Biochemist: The target is a DUF2007 domain-containing protein from Cytophagales.

Target sequence: MENWIKIFEDASPVRAEIVKGVLESHGIGAVILDRKESAYKIHGYCEVMVQKENSSIATKIIQDEVTF

Starting antibody Fv: VH: EVQLVQSGAEVKKPGESLKISCKGSGYSSTSFLVGWVRQMPGKGLEWMGMIVIYTSFARYSPSFQGQVTISADKSITTAYLQWSSLKASDTAMYYCARINLKHLGVPFSPWGQGTLVTVSS VL: DIVMTQTPLSSPVTLGQPASISCRSSQSLVNSNGYNYLSWLQQRPGQPPRLLIYKGSDRFSGVPDRFSGSGAGTDFTLKISRVEAEDVGVYYCMQSNVDEATFGGGTKVEIK

The predicted pose of the binder on its target:
Amino acid sequence: MENWIKIFEDASPVRAEIVKGVLESHGIGAVILDRKESAYKIHGYCEVMVQKENSSIATKIIQDEVTF
Amino acid sequence: EVQLVQSGAEVKKPGESLKISCKGSGYSSTSFLVGWVRQMPGKGLEWMGMIVIYTSFARYSPSFQGQVTISADKSITTAYLQWSSLKASDTAMYYCARINLKHLGVPFSPWGQGTLVTVSS
Amino acid sequence: DIVMTQTPLSSPVTLGQPASISCRSSQSLVNSNGYNYLSWLQQRPGQPPRLLIYKGSDRFSGVPDRFSGSGAGTDFTLKISRVEAEDVGVYYCMQSNVDEATFGGGTKVEIK
Repeated sequence: MENWIKIFEDASPVRAEIVKGVLESHGIGAVILDRKESAYKIHGYCEVMVQKENSSIATKIIQDEVTF
Repeated sequence: EVQLVQSGAEVKKPGESLKISCKGSGYSSTSFLVGWVRQMPGKGLEWMGMIVIYTSFARYSPSFQGQVTISADKSITTAYLQWSSLKASDTAMYYCARINLKHLGVPFSPWGQGTLVTVSS
Repeated sequence: DIVMTQTPLSSPVTLGQPASISCRSSQSLVNSNGYNYLSWLQQRPGQPPRLLIYKGSDRFSGVPDRFSGSGAGTDFTLKISRVEAEDVGVYYCMQSNVDEATFGGGTKVEIK
């Protein structure tokens, strides 16, 4: 969707799912995108996306509640 | 206080199905990650896999991929471990454990009390 | 898989004396954030495991200060400064640096 913005990325699908679960527990919809390799990465990685209007609150929730 | 309570001991025959549970209580909020660990009689701990309760995303150790199913019911904060066809070699103690994401990467606390599964003809 | 090797397999100890348990990993347990993702668990006879130490050296809430963890990278140590009767059991190291956790083989601590 055009109004979705990345708020987290990690090589681990498990860590991306953890972030998604935390956001959803606060009522924030989140989607994980599995990305192809970049110019400097040969492995895929996962991006956690939220709707733009939720980006500030989602970022704060991640900062406050998610630690790896 | 967060607690994990597992379903009771099971005595089964080879070929039977089984679903055991791990229910969380005392939770205040946030995402829950539950792991399953096998301990065969007289042996050490083996990682089986994990599930993110809120999303039902499960990940399996290669040794257990295709051998068991890990699932969740977030409405009752419960994780499940399931076999479609038990073998005698599945005789073991099965533990669940929670990872608390709220505090800097504290893994596997608390643990459930264990579910003893005995499979014999 | 990251292989975790514990030594010794058995550690008989006189009450009040120290015990030391070693854990070695086949790969570094330091993540890009600088933390060592190594934990120590205790399993008393007939009980589920419980967390003692995480991130190599951080003592979990309620764990007595006679338990200490040290080390980094691939080599880690759990020490019990003065073994008490309730310390009898099996101790495991565990890595969670990658999505698939693995356990060491365990070290049995017993009173001689």

Structural biologist: Every structure and every mutation's effect here comes from computation, not measurement.

Biochemist: Numbering each chain sequentially, with target residues unprefixed, which way does affinity move with H:Tyr54→Ile and H:Leu104→Asn?

Structural biologist: H:Tyr54 rests against Gly21 and Ser25, H:Leu104 against Thr67. Predicted affinity stays about level, so the starting design remains the baseline. H:Ile54 keeps only Gly21, and H:Asn104 releases Thr67, but H:His103 takes it up, perhaps compensating.

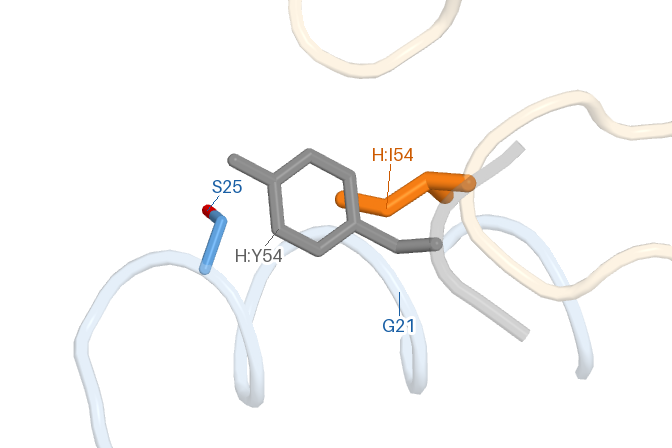
H:Tyr54→Ile beside Gly21 and Ser25, with the old side chain gray, the new orange and target residues blue. Here and below, any dashes link polar atoms that lie close in one sampled model; the text goes by what most predictions agree on, which may be fewer bonds.

Biochemist: Predict the consequence of H:Phe57→His with H:Gly105→His for target engagement.

Structural biologist: H:Phe57 covers Pro13, Val14 and Glu17, while H:Gly105 grazes Thr67. Engagement probably weakens. This candidate has no reliable pose, so lost hydrophobic cover and added bulk are only guesses.

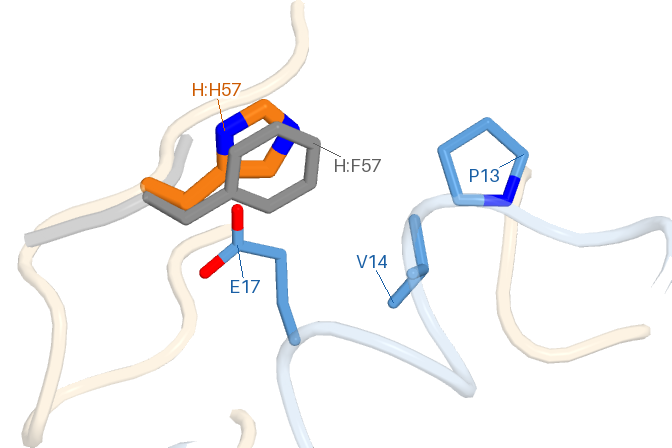
H:Phe57→His beside Pro13, Val14 and Glu17.

Biochemist: Would I regret ordering H:Val52→Asp with L:Tyr37→Phe?

Structural biologist: H:Val52 touches Glu17; L:Tyr37 lies against Phe68 and hydrogen-bonds to its backbone. You probably would, as predicted binding worsens. The pose is uncertain, though aspartate might repel Glu17.

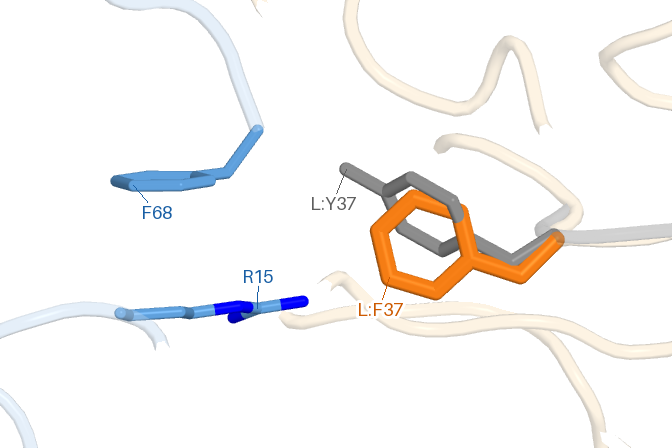
L:Tyr37→Phe laid onto the earlier design's pose, near Arg15 and Phe68.

Biochemist: Say what H:Thr55→Asp does to the interaction.

Structural biologist: H:Thr55 hydrogen-bonds to Glu17. The modelled interaction loosens. No dependable pose emerges, but replacing a hydroxyl with a carboxylate plausibly puts like charges together.

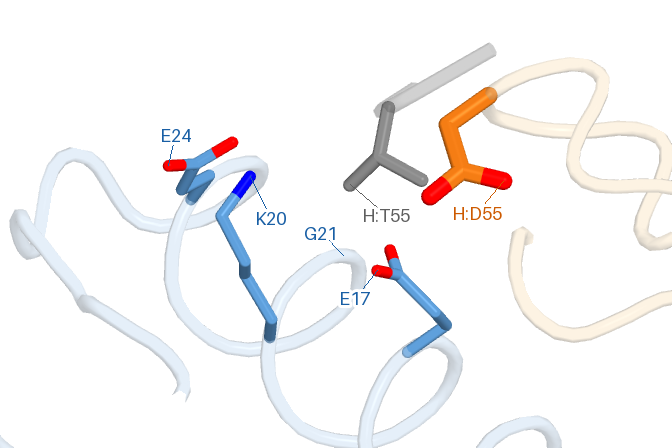
H:Thr55→Asp with Glu17, Lys20, Gly21 and Glu24.

Biochemist: Should I worry about H:Met50→Tyr with L:Asn31→Asp?

Structural biologist: H:Met50 meets Val14, and L:Asn31 brushes Arg15. Yes, binding is predicted to worsen. A rigid ring may crowd Val14, but without a trustworthy pose the cause stays open.

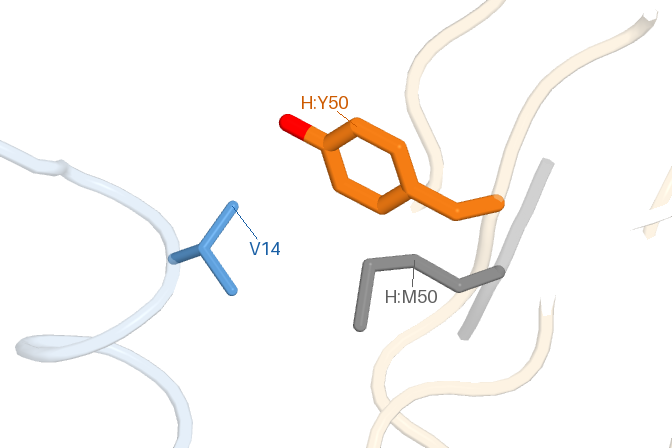
H:Met50→Tyr beside Val14.

Biochemist: Where does affinity go with H:Val52→Arg and L:Asp99→Ile?

Structural biologist: H:Val52 sits against Glu17; L:Asp99 hydrogen-bonds to Ser12 and touches Val14. Downward, by prediction. The candidate cannot be placed confidently, though arginine may be too large, and isoleucine's side chain cannot hydrogen-bond.

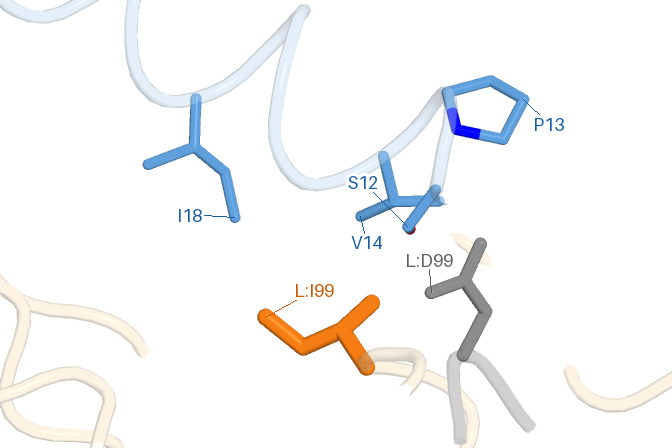
L:Asp99→Ile with Ser12, Pro13, Val14 and Ile18.

Biochemist: What do you expect for engagement from H:Pro107→Lys with L:Val98→Ala?

Structural biologist: Neither original residue, in CDR-H3 and CDR-L3 respectively, steadily touches the target. Engagement is probably far stronger, and this becomes the baseline. The replacements make no steady contact either, while H:Met50 loses Val14, H:Phe57 loses Pro13 and H:Thr55 loses its Glu17 bond. These changes don't explain the gain; the loops may settle differently.

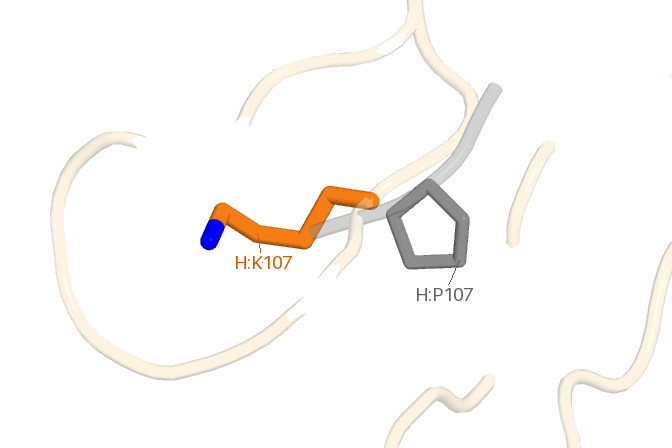
H:Pro107→Lys, with the old binder laid onto the new pose and no target residue close enough to draw.

Biochemist: Is H:Val52→Tyr with L:Ser96→Glu an order I'd regret?

Structural biologist: H:Val52 now rests on Ile18, and L:Ser96 skims Arg15. Probably, since computed binding gets worse. H:Tyr52 spans Glu17, Ile18 and Gly21, but L:Glu96 finds no steady partner, H:Ser31 leaves Val22, and H:Gly105 loses its backbone bond with Thr67. The larger ring may displace neighboring loops.

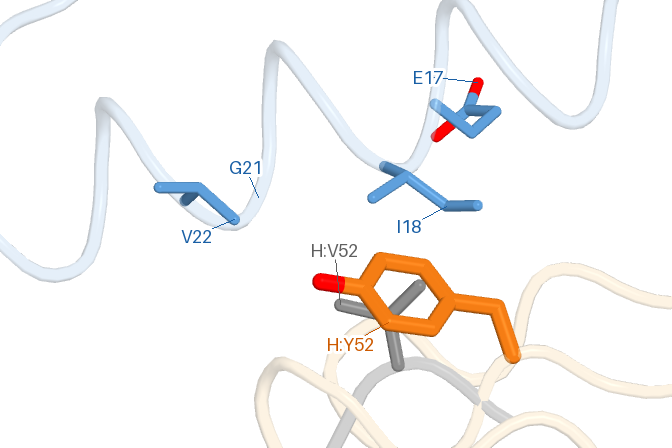
H:Val52→Tyr with Glu17, Ile18, Gly21 and Val22.

Biochemist: Tell me what H:Met50→Val with H:Tyr54→Gln does to the interaction.

Structural biologist: In the baseline, H:Met50 contacts Ile18, and H:Tyr54 lies across Glu24 and Ser25. The predicted interaction loosens greatly. H:Val50 scarcely reaches Val14, H:Gln54 meets Gly21 and Ser25, and H:Gly105 loses its Thr67 bond. H:Thr55 regains Glu17, apparently too little to offset thinner packing along the target helix.

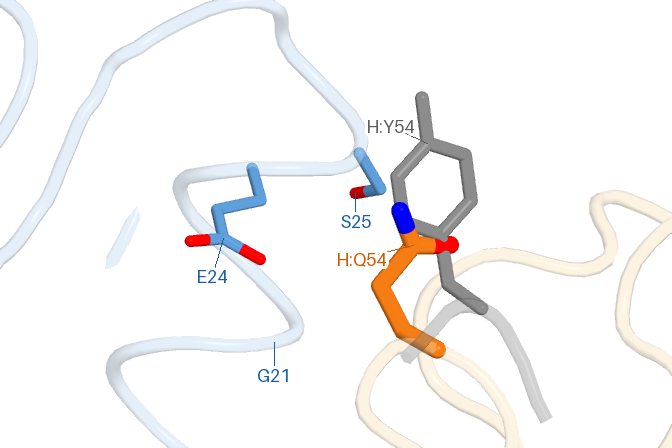
H:Tyr54→Gln beside Gly21, Glu24 and Ser25.

Biochemist: Is H:Met50→Leu with H:Leu101→Pro cause for worry?

Structural biologist: H:Met50 touches Ile18; H:Leu101 nestles against Val66 and Phe68, its backbone hydrogen-bonding with Thr67. Yes, binding is expected to weaken. H:Leu50 shifts to Val14, H:Pro101 makes only glancing contacts, and H:Gly105 loses its Thr67 bond. Proline lacks an amide hydrogen, which may disrupt the backbone pairing.

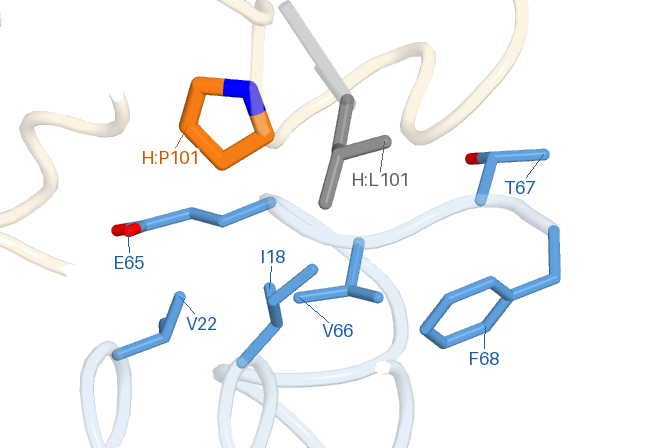
H:Leu101→Pro with Ile18, Val22 and Glu65 through Phe68.

Biochemist: Which direction does affinity take with L:Tyr37→Phe alone?

Structural biologist: L:Tyr37 still touches Phe68 and bonds to its backbone. Modelled affinity stays about where it is, and the baseline is unchanged. L:Phe37 preserves the packing while L:Asn31 picks up a bond to that backbone, suggesting the hydroxyl is dispensable.

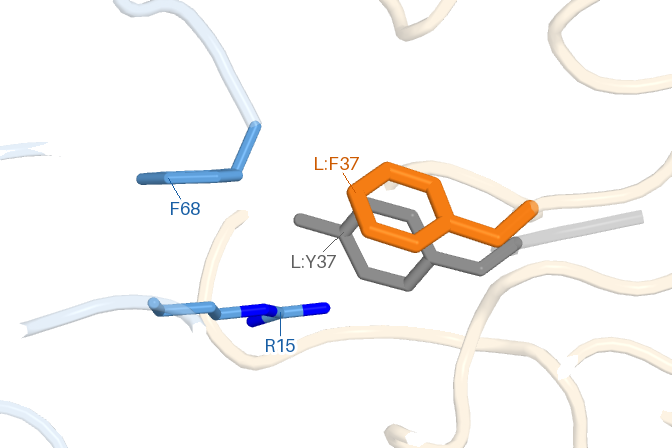
L:Tyr37→Phe beside Arg15 and Phe68.

Biochemist: Predict how engagement responds to H:His103→Asn with L:Asn31→Tyr.

Structural biologist: H:His103 only grazes Thr67, as L:Asn31 does Arg15. Engagement probably strengthens, and both mutations join the baseline. L:Tyr31 lies against Asp10 and Arg15, hydrogen-bonding to both, and H:Asn103's backbone bonds to Thr67. Bonds also appear from H:Ser31 to Glu65 and H:Gly105 to Phe68. Tyrosine's reach plausibly helps, though either mutation could be responsible.

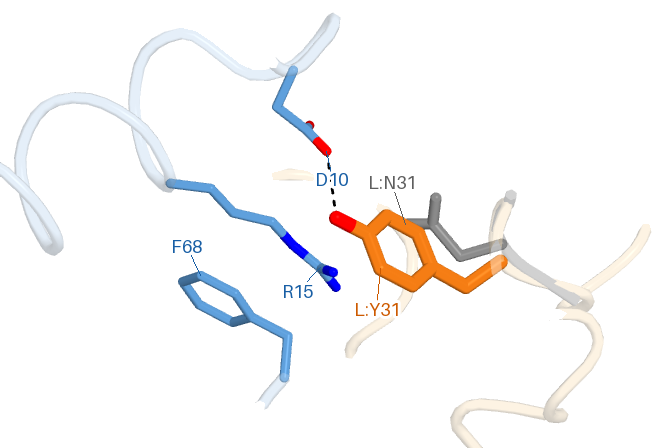
L:Asn31→Tyr with Asp10, Arg15 and Phe68.

Biochemist: Would I be sorry to order L:Tyr37→Met?

Structural biologist: L:Tyr37 holds Phe68 through packing and a hydrogen bond. No, predicted binding improves, making this the baseline. L:Met37 keeps the packing, H:Val106 and L:Tyr31 close around Phe68, and L:Asn33 bonds to its backbone, although the heavy chain's newly gained bonds disappear. A flexible side chain may let Phe68 seat more snugly.

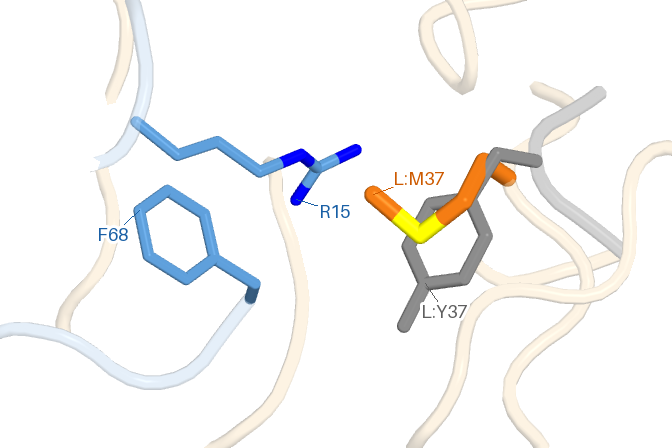
L:Tyr37→Met beside Arg15 and Phe68.

Biochemist: Say how H:Ser31→Leu affects the interaction.

Structural biologist: H:Ser31, in CDR-H1, touches Val22. The computed interaction holds, with no change of baseline. Leucine makes no lasting contact, suggesting this position contributes little.

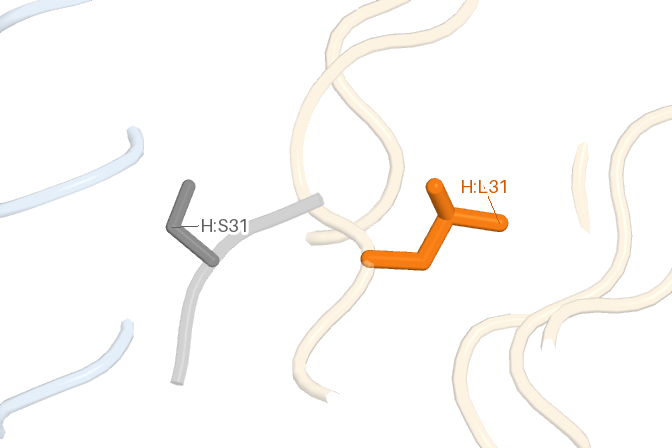
H:Ser31→Leu, with the old binder laid onto the new pose and no target residue close enough to draw.

Biochemist: Should L:Tyr31→Pro with L:Tyr35→Arg worry me?

Structural biologist: Both tyrosines flank Phe68; L:Tyr31 also contacts Arg15 and hydrogen-bonds to Asp10. Yes, binding is predicted to suffer. L:Pro31 has no steady contact, and L:Arg35 bonds to Phe68's backbone while L:Asn33 stops doing so. Losing aromatic packing is the likely cost.

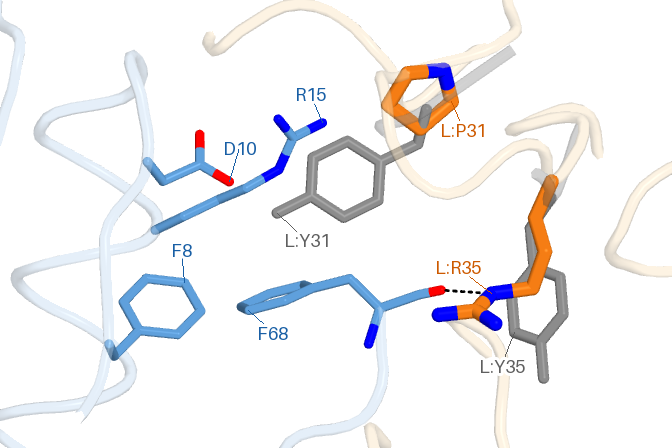
L:Tyr31→Pro and L:Tyr35→Arg with Phe8, Asp10, Arg15 and Phe68.

Biochemist: Which way does affinity move with H:Leu101→Thr and L:Tyr31→Trp?

Structural biologist: H:Leu101 contacts Val66, Thr67 and Phe68; L:Tyr31 contacts Asp10, Arg15 and Phe68. Predicted affinity falls. L:Trp31 keeps the same partners, while H:Thr101 retains Thr67 and Phe68 but trades Val66 packing for a bond to Glu65's backbone. L:Asn33 loses its Phe68 bond. Reduced hydrophobic contact or tryptophan's bulk could be responsible.

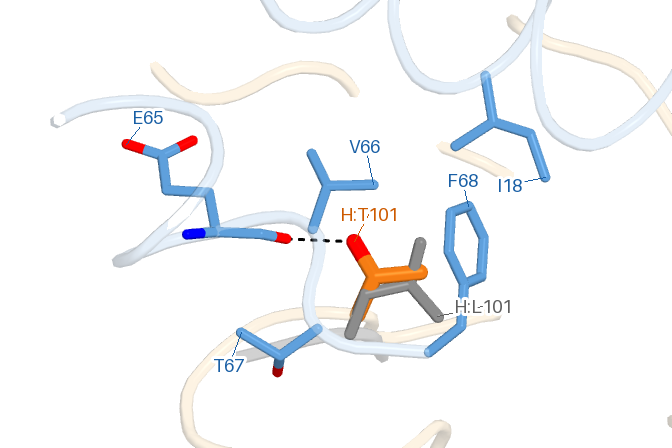
H:Leu101→Thr with Ile18 and Glu65 through Phe68.

Biochemist: Which candidate is best overall?

Structural biologist: The one carrying H:His103→Asn, H:Pro107→Lys, L:Asn31→Tyr, L:Tyr37→Met and L:Val98→Ala. Its interface is confidently modelled, and its predicted binding is far better than the starting design's.

Its sequence: VH: EVQLVQSGAEVKKPGESLKISCKGSGYSSTSFLVGWVRQMPGKGLEWMGMIVIYTSFARYSPSFQGQVTISADKSITTAYLQWSSLKASDTAMYYCARINLKNLGVKFSPWGQGTLVTVSS VL: DIVMTQTPLSSPVTLGQPASISCRSSQSLVYSNGYNMLSWLQQRPGQPPRLLIYKGSDRFSGVPDRFSGSGAGTDFTLKISRVEAEDVGVYYCMQSNADEATFGGGTKVEIK

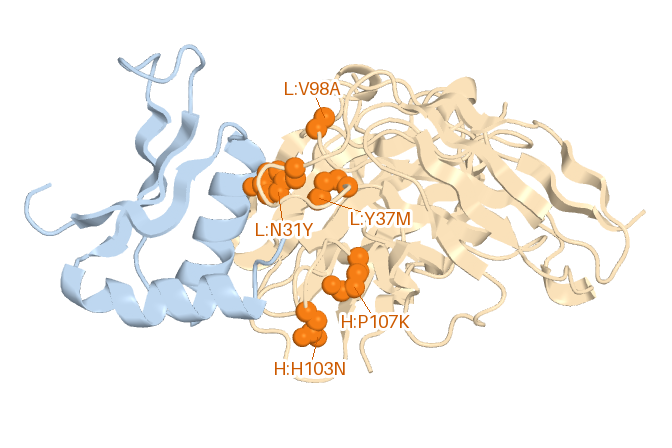
The final complex, with the target pale blue, the binder pale orange and mutated side chains as orange spheres.

Biochemist: What does this target want from a binder?

Structural biologist: The predictions favor a hydrophobic enclosure for Phe68, built from H:Leu101, H:Val106, L:Tyr31, L:Tyr35 and flexible L:Met37, with the CDR-H3 backbone pairing with Thr67. Along the target helix, they favor aliphatic H:Leu33, H:Met50 and H:Val52 over Ile18, flanked by aromatic H:Phe57 and H:Tyr54. Hydrogen bonds from L:Tyr31 to Asp10 and L:Asp99 to Ser12 add polar anchors. Loop residues outside the contact surface matter too, since H:Lys107 and L:Ala98 together bring the largest predicted gain.

They disfavor aspartate in place of H:Thr55, near Glu17. Less certainly, because those mutations come in pairs, they argue against charge or bulk at H:Val52, replacing H:Met50, and proline at H:Leu101 or L:Tyr31.